# Interface edits to a minibinder against a PadR regulator

A tyrosine stood at the center of the target site, on a helix flanked by charged side chains. The target was a transcription regulator PadR N-terminal domain-containing protein from the Terrabacteria group, and the binder was a 94-residue minibinder. All structures and binding effects described here were predicted rather than measured.

Target sequence: MDAQMKRGFLEICVLASLRGGDSYGYQIVKDVPDVLGLTESTLYPLLKRLEKADCLTAYSVEHNGRLRKYYRLTQEGARRIEEFLAEQADILSIYDFVKRGASQ

Starting binder sequence: GLEKSPEPEKKFIEVFNELDESEKQQVKGLVEEAREKGMSKEEVVEKIKEDEFVQMLFRYMMKAAYGTQEKKLFEEFADFALDVLQKEGIVKLN

A model of the two together, with the target as the first chain:
């Protein structure tokens, strides 16, 4: 998978993982599809970029003397997910063209 | 591993210095709190492993500085990173 395409999918999947409720780094890595190969080390720069874009916010919660940083989807993040989903028909059309081997 | 980098201490410090000031302060604060409690360096490494965000920062730094994500190298990296931060005067260890 092309690196630029992979990053775009990773960003959207990270945001989508927050639609059902706030989450944290380890859980986000578990929730994102394995095919994308997300790790904590590659998740950090994605979270920073998404936070700068106001697509999510972060807050810390203390659990048994330990801090855990949680992420929450914003309205902007939710709109970005919807924009991605709105392109579904175009993406599928391109895939269908490639799949048919247009110049048999 | 970490020893394959030509200047491993310099490489780590370059990556650490590129973090945001708040992130640097979270690392410094974790180490200072542990020092005040009399913790050994090994206990500080365990605190890093217990702090979700600080652990993520360290995993990122290991990848950014040395190109590896091998889980088995994390404790070695954290131990090395703490030594470098102390050598640079950024943190104090017991």
């Amino acid at each position: 998978m092309d690196a630029q395409m992979k990053r775009g999918f990773l960003e959207i999947c990270v945001l989508a993982s927050l639609r059902g409720g706030d989450s944290y780094g380890y859980q986000i890595v578990k929730d994102v599809p394995d095919v994308l190969g997300l790790t904590e080390s590659t998740l950090y720069p994605l979270l920073k970029r998404l936070e700068k874009a106001d697509c999510l916010t972060a807050y810390s919660v203390e659990h048994n003397g330990r801090l855990r940083k949680y992420y929450r989807l914003t309205q902007e993040g939710a709109r970005r997910i919807e924009e991605f989903l709105a392109e579904q028909a175009d993406i599928l059309s391109i895939y269908d063209f490639v799949k048919r081997g247009a110049s048999q | 591993g970490l020893e394959k980098s030509p200047e491993p201490e310099k490489k780590f410090i370059e990556v650490f210095n590129e973090l945001d000031e708040s992130e640097k302060q979270q690392v410094k604060g974790l180490v200072e709190e542990a020092r005040e409690k009399g913790m050994s360096k090994e206990e500080v490494v365990e605190k890093i492993k217990e702090d979700e965000f600080v652990q993520m920062l360290f995993r990122y730094m290991m990848k950014a500085a040395y190109g590896t994500q091998e889980k088995k190298l994390f404790e070695e990296f954290a131990d090395f990173a703490l030594d470098v931060l102390q050598k640079e005067g950024i943190v104090k260890l017991n």

That tyrosine, target Y44, met E23 from binder helix 2 and M56, L57 and Y60 from helix 4. Around it, binder D20 and E23 formed salt bridges with target K48, binder E50 with target R66, and binder R59 with target E40. Each trial was built on and compared with the current lead, initially this starting design. Edits always refer to binder positions.

## Trial 1: F12I/G29A/F53D/K63G

F12I/G29A/F53D/K63G was predicted to be neutral and was not kept. In helix 4, binder F53 had rested against target K69, whereas D53 hydrogen-bonded to that residue's backbone and leaned on target R68. K63G removed packing against target S41 and T42, while binder positions 12 and 29 had no stable contact before or after. Gains and losses may have canceled.

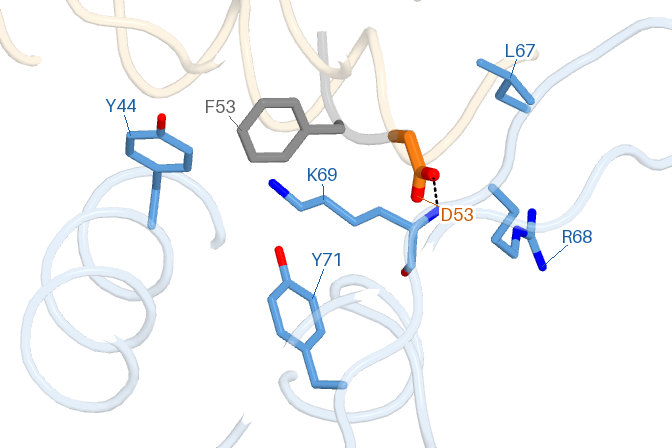
F53D, with the old side chain in gray, the new one in orange and target residues, including R68 and K69, in blue. Here and below, any dashes link polar atoms that lie close in one sampled model; the discussion ignores those that don't recur across predictions.

## Trial 2: E23N/F53L/R59M/Y60V

The predicted effect of E23N/F53L/R59M/Y60V was strongly negative, and the variant could not be placed reliably. The edits removed the charges paired with target K48 and E40, along with the rings lying against target K69, Y44 and P45. No single loss could be blamed.

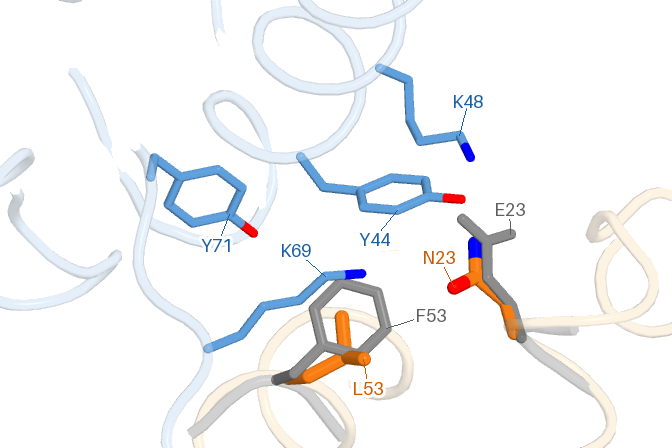
E23N and F53L overlaid on the starting pose, near target Y44, K48 and K69.

## Trial 3: E23R

E23R was computed to be highly unfavorable, with no dependable binding geometry. From helix 2, the glutamate had hydrogen-bonded to target Y44 and paired with target K48. A longer, positive side chain probably turned attraction to that lysine into repulsion.

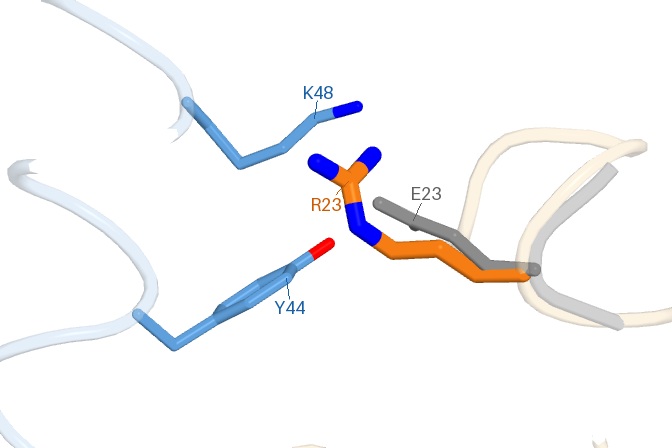
E23R superimposed on the starting pose beside target Y44 and K48.

## Trial 4: E50D/D51Y/L57W/Y60Q

Together, E50D/D51Y/L57W/Y60Q were predicted to be severely deleterious and left the pose uncertain. Binder L57 and Y60 had both covered target Y44, so enlarging one and stripping the ring from the other may have spoiled the fit. The other edits shortened the acid paired with target R66 and added bulk to a loop that grazed target L67, and their effects could not be separated out.

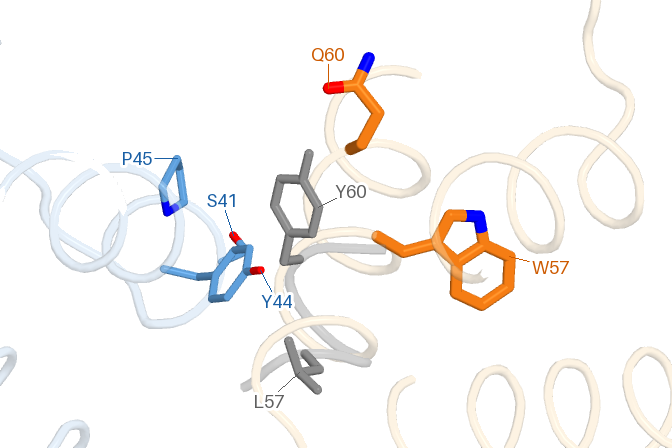
Y60Q and L57W mapped onto the starting pose, with target S41, Y44 and P45.

## Trial 5: D20N

D20N had a large negative predicted effect, and no reliable complex emerged. Binder D20, in the loop before helix 2, had formed a salt bridge with target K48. Asparagine is nearly the same size but neutral, which suggested that the charge mattered.

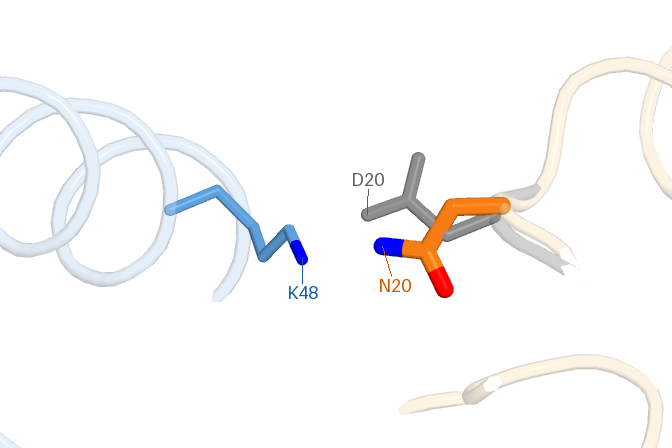
D20N set onto the starting pose next to target K48.

## Trial 6: E23D

E23D was predicted to be beneficial and became the current lead. The aspartate retained the hydrogen bond and packing with target Y44 and the salt bridge with target K48, and it also paired with target K69. Being one methylene shorter apparently put the carboxylate within reach of both lysines. Elsewhere, binder E52 gained a hydrogen bond to the backbone of target G25.

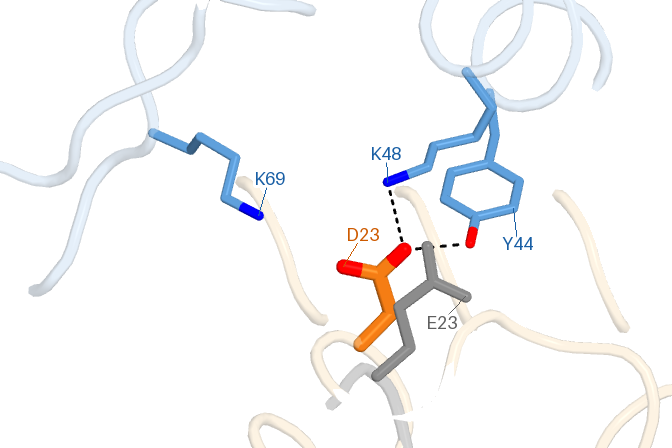
E23D among target Y44, K48 and K69.

## Trial 7: L19M

For L19M the prediction was neutral, so leucine stayed. Both side chains reached from the loop before helix 2 to lie against target Y44. This edge of the hydrophobic contact seemed to accept either a branched or a linear chain.

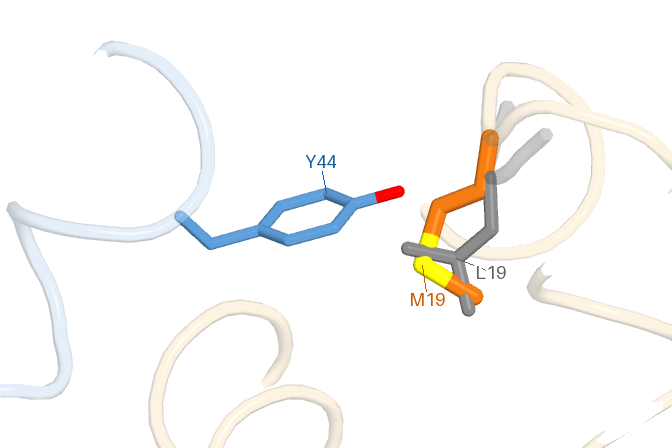
L19M beside target Y44.

## Trial 8: M56L

M56L was computed to be strongly unfavorable, yielding no trustworthy pose. The methionine in helix 4 had nestled among target L43, Y44 and L47. Leucine is also hydrophobic, but it is shorter and branched, and may have been unable to follow the same path.

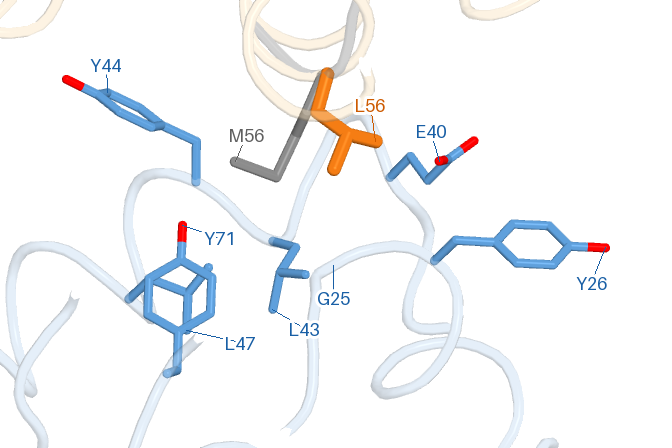
M56L overlaid on the current lead's pose, near target L43, Y44 and L47.

## Trial 9: M56Y

With M56Y, the predicted effect was sharply negative and the binder's placement was uncertain. A rigid ring with a polar hydroxyl probably fitted poorly among target L43, Y44 and L47. Taken with M56L, this pointed to a preference for methionine's slender, flexible shape.

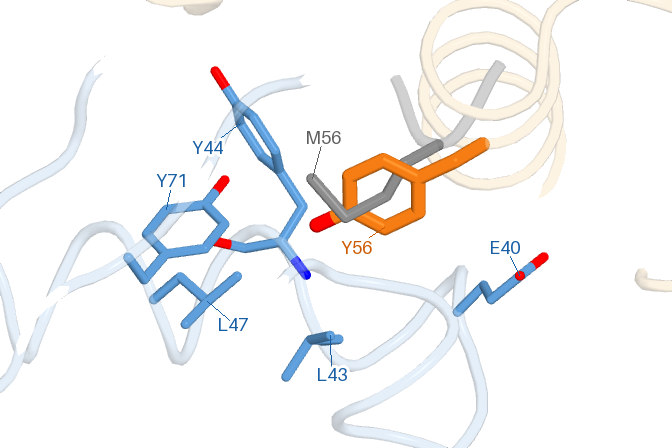
M56Y with target L43, Y44, L47 and Y71.

## Trial 10: E52I

E52I was predicted to be highly deleterious, without a well-defined complex. At the start of helix 4, the glutamate had touched target Y24 and hydrogen-bonded to the backbone of target G25 and Y26, despite the nearby like charge of target E40. Isoleucine cannot make those side-chain bonds, and its compact, branched shape presumably offered too little packing in exchange.

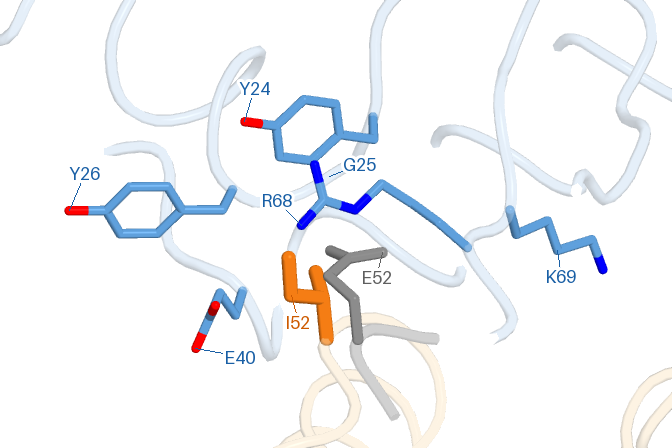
E52I near target Y24, G25, Y26 and E40.

## Trial 11: K47E

The predicted effect of K47E was positive, and it joined E23D in the current lead. The lysine in helix 3 had made no lasting contact, whereas glutamate formed a salt bridge with target R66. Reversing the charge likely made this flank of the binder a better match for the arginine.

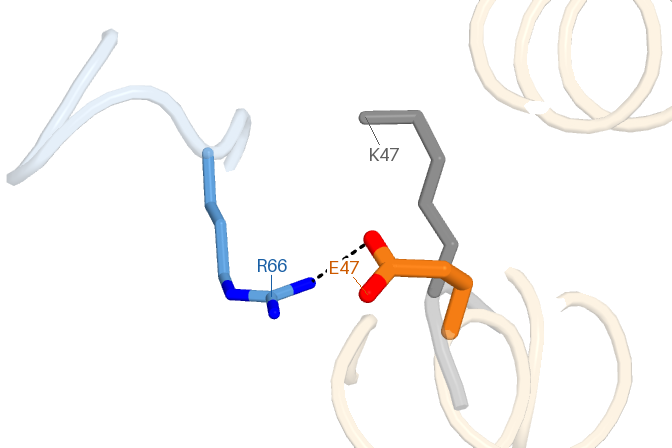
K47E beside target R66.

## Trial 12: D23E/E47W/E52Q/F53Y

The combination D23E/E47W/E52Q/F53Y was computed to be very unfavorable and gave no reliable pose. It reversed E23D and removed the newly added acid facing target R66, both plausible costs. It also altered the residues facing target G25, Y26 and K69, so the cause remained unresolved.

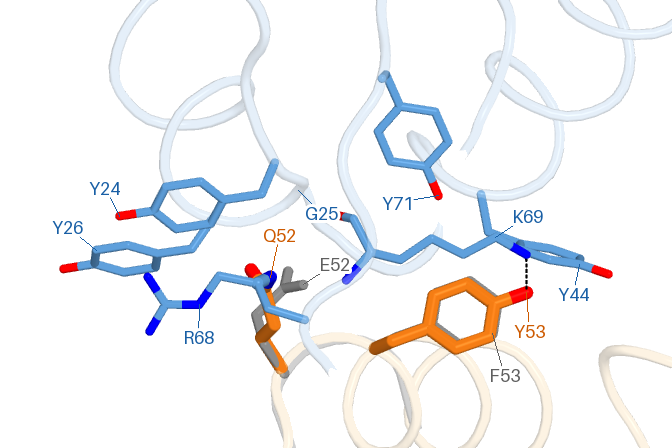
E52Q and F53Y with target G25, Y26, Y44 and K69.

## Trial 13: D23E/Q26D/Y60L/Q69N

A strongly negative effect was predicted for D23E/Q26D/Y60L/Q69N, whose position on the target was unclear. Besides reversing E23D, it took the ring away from target Y44 and P45 and shortened the loop residue that hydrogen-bonded to target T39. Binder Q26 had only brushed target S60 and K69. Every replacement of binder Y60 had fared badly, but always alongside other edits.

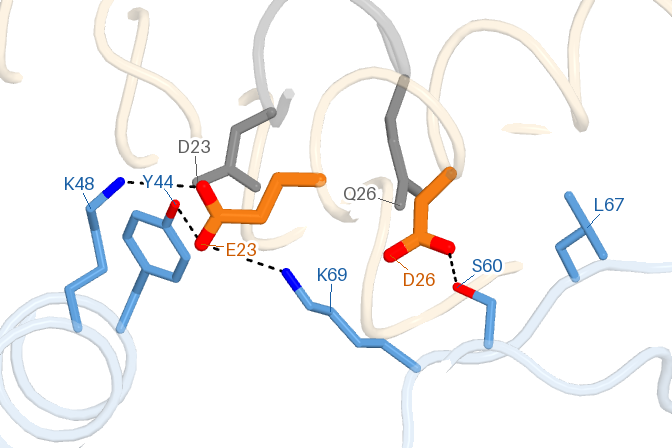
D23E and Q26D near target Y44, K48, S60 and K69.

## Trial 14: D20W

D20W was predicted to be deleterious. In place of the salt bridge to target K48, tryptophan spread across target Y44, L47, K48, E51, K69 and Y71 and made new hydrogen bonds. The binder shifted, however, and its D23 also lost the salt bridge to target K48. The broader contact apparently did not make up for the lost charge pairing.

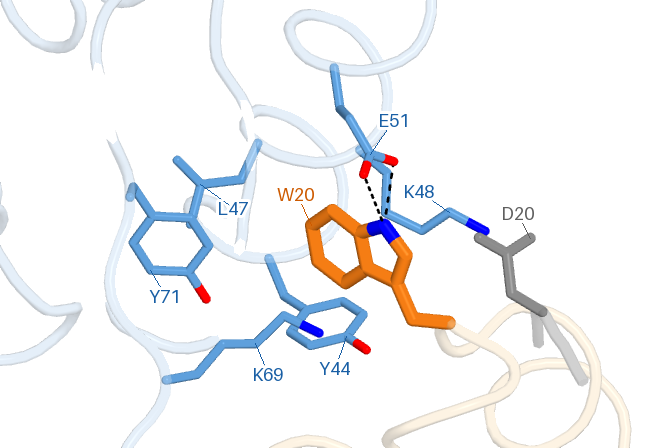
D20W among target Y44, L47, K48, E51, K69 and Y71.

## Trial 15: E52F/F53D/Q55R/Q69D

E52F/F53D/Q55R/Q69D was computed to be favorable, and all four edits entered the current lead. Binder F52 traded hydrogen bonds to the target backbone for packing against target G25, Y26, E40 and L43, a surface that a flat ring may cover better than isoleucine. This also removed an acid near target E40, while binder R55 formed a salt bridge with E40 where glutamine had scarcely reached it.

Binder D53 hydrogen-bonded to the backbone of target K69, and the hydrogen bond from binder position 69 moved from target T39 to S41. Binder D51 also gained a salt bridge with target R66. Better charge matching around target E40 was a plausible contributor, though this trial isolated no edit.

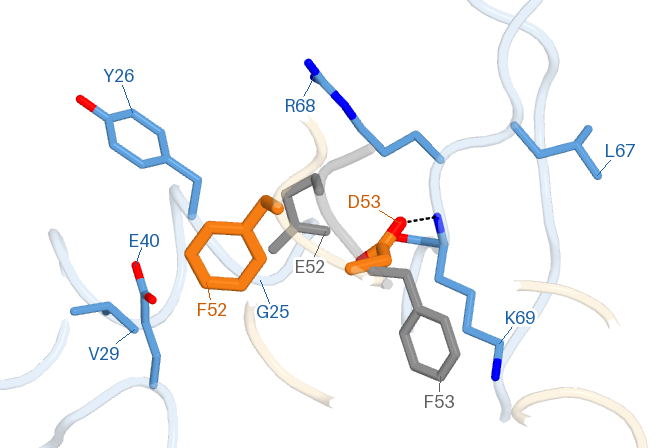
E52F and F53D with target G25, Y26, E40, R68 and K69.

## Trial 16: D53F

The reversion D53F had a negative predicted effect. The ring rested on target Y44 and K69, but the hydrogen bond to the K69 backbone disappeared, as did the salt bridge between binder D51 and target R66. This single edit showed that aspartate was preferred in the current lead, perhaps because it anchored the start of helix 4 to the target strand. In trial 1, the accompanying edits or the different background may have hidden that benefit.

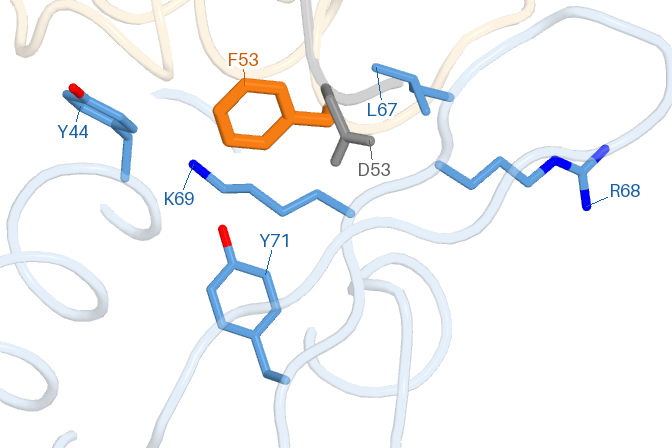
D53F near target Y44, R68 and K69.

## Trial 17: F52K/R55K/M56T/D69Y

F52K/R55K/M56T/D69Y was predicted to be severely deleterious, and no credible pose was found. The earlier results at binder position 56 made the short, branched threonine a suspect. However, the ring against target G25 and Y26 was also gone and the partners of target E40 and S41 had changed, so the loss could not be assigned.

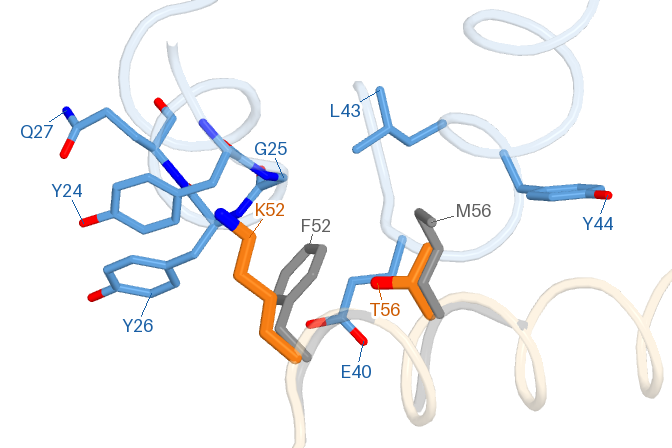
F52K and M56T superimposed on the current lead's pose, with target Y26, E40, L43 and Y44.

## Trial 18: K63H

K63H was computed to be unfavorable. Histidine in helix 4 still lay against target S41, as lysine had, although binder D69 lost its packing on that serine. The contacts did not clearly explain the outcome.

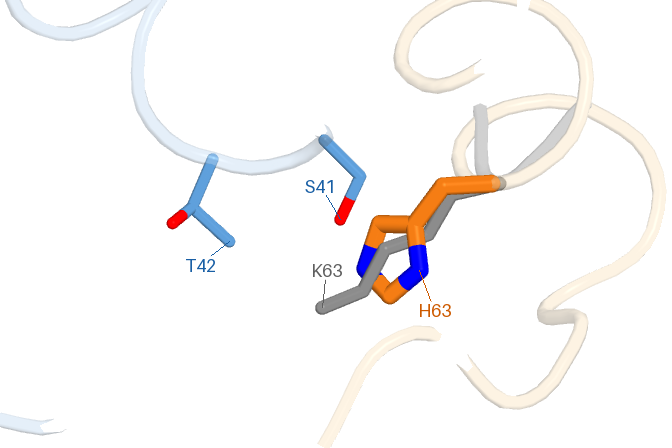
K63H beside target S41 and T42.

## Trial 19: R59D

For R59D, the predicted effect was negative. Aspartate kept this helix 4 position in contact with target E40 and S41, but the salt bridge to E40 gave way to neighboring negative charges. Repulsion in place of attraction was the likely cost.

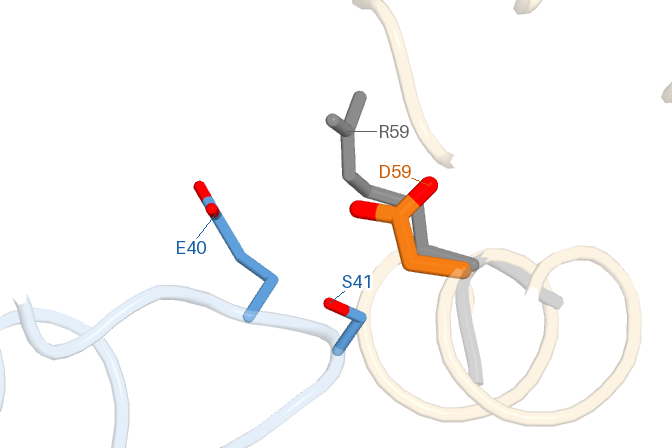
R59D beside target E40 and S41.

## The final design

The best design overall came from trial 15 and carried E23D/K47E/E52F/F53D/Q55R/Q69D. Relative to the start, the combined effect was computed to be strongly favorable, and the interface was predicted with confidence.

Final binder sequence: GLEKSPEPEKKFIEVFNELDESDKQQVKGLVEEAREKGMSKEEVVEEIKEDFDVRMLFRYMMKAAYGTDEKKLFEEFADFALDVLQKEGIVKLN

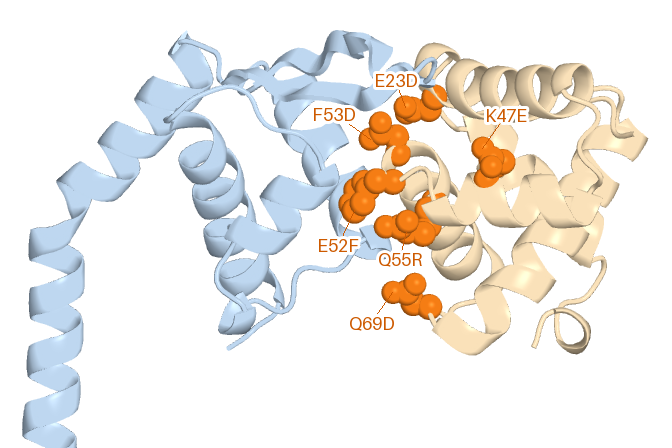
The whole final complex, with the target in pale blue, the binder in pale orange and side chains that differ from the start as orange spheres.

## What the predictions favored

The predictions favored a hydrophobic cradle around target Y44, built from binder L19, M56, L57 and Y60. Position 56 called for methionine over leucine or tyrosine, whereas position 19 accepted leucine or methionine. The case for L57 and Y60 was less direct, because they were changed only in combinations.

Around that core, complementary charges were preferred. Binder D20 and D23 faced target K48, with D23 also reaching target K69, and aspartate outperformed glutamate at position 23. Binder E47 and D51 paired with target R66. Target E40 was best met by positive side chains, supplied by binder R59 and R55, although R55 was never tested alone.

At the start of helix 4, the favored arrangement placed binder F52 against target G25 and Y26, with binder D53 bonded to the backbone of target K69. Of these two, only the aspartate's contribution was isolated. Near target S41, the best design had binder D69 and K63, with lysine preferred to histidine.

The changes to avoid, according to these predictions, were removing or reversing the acids facing target K48, placing an acid at binder position 59, putting isoleucine at 52, and using a branched or aromatic residue at 56. Tryptophan at binder position 20 touched more of the target, yet the small, charge-paired aspartate was predicted to bind better.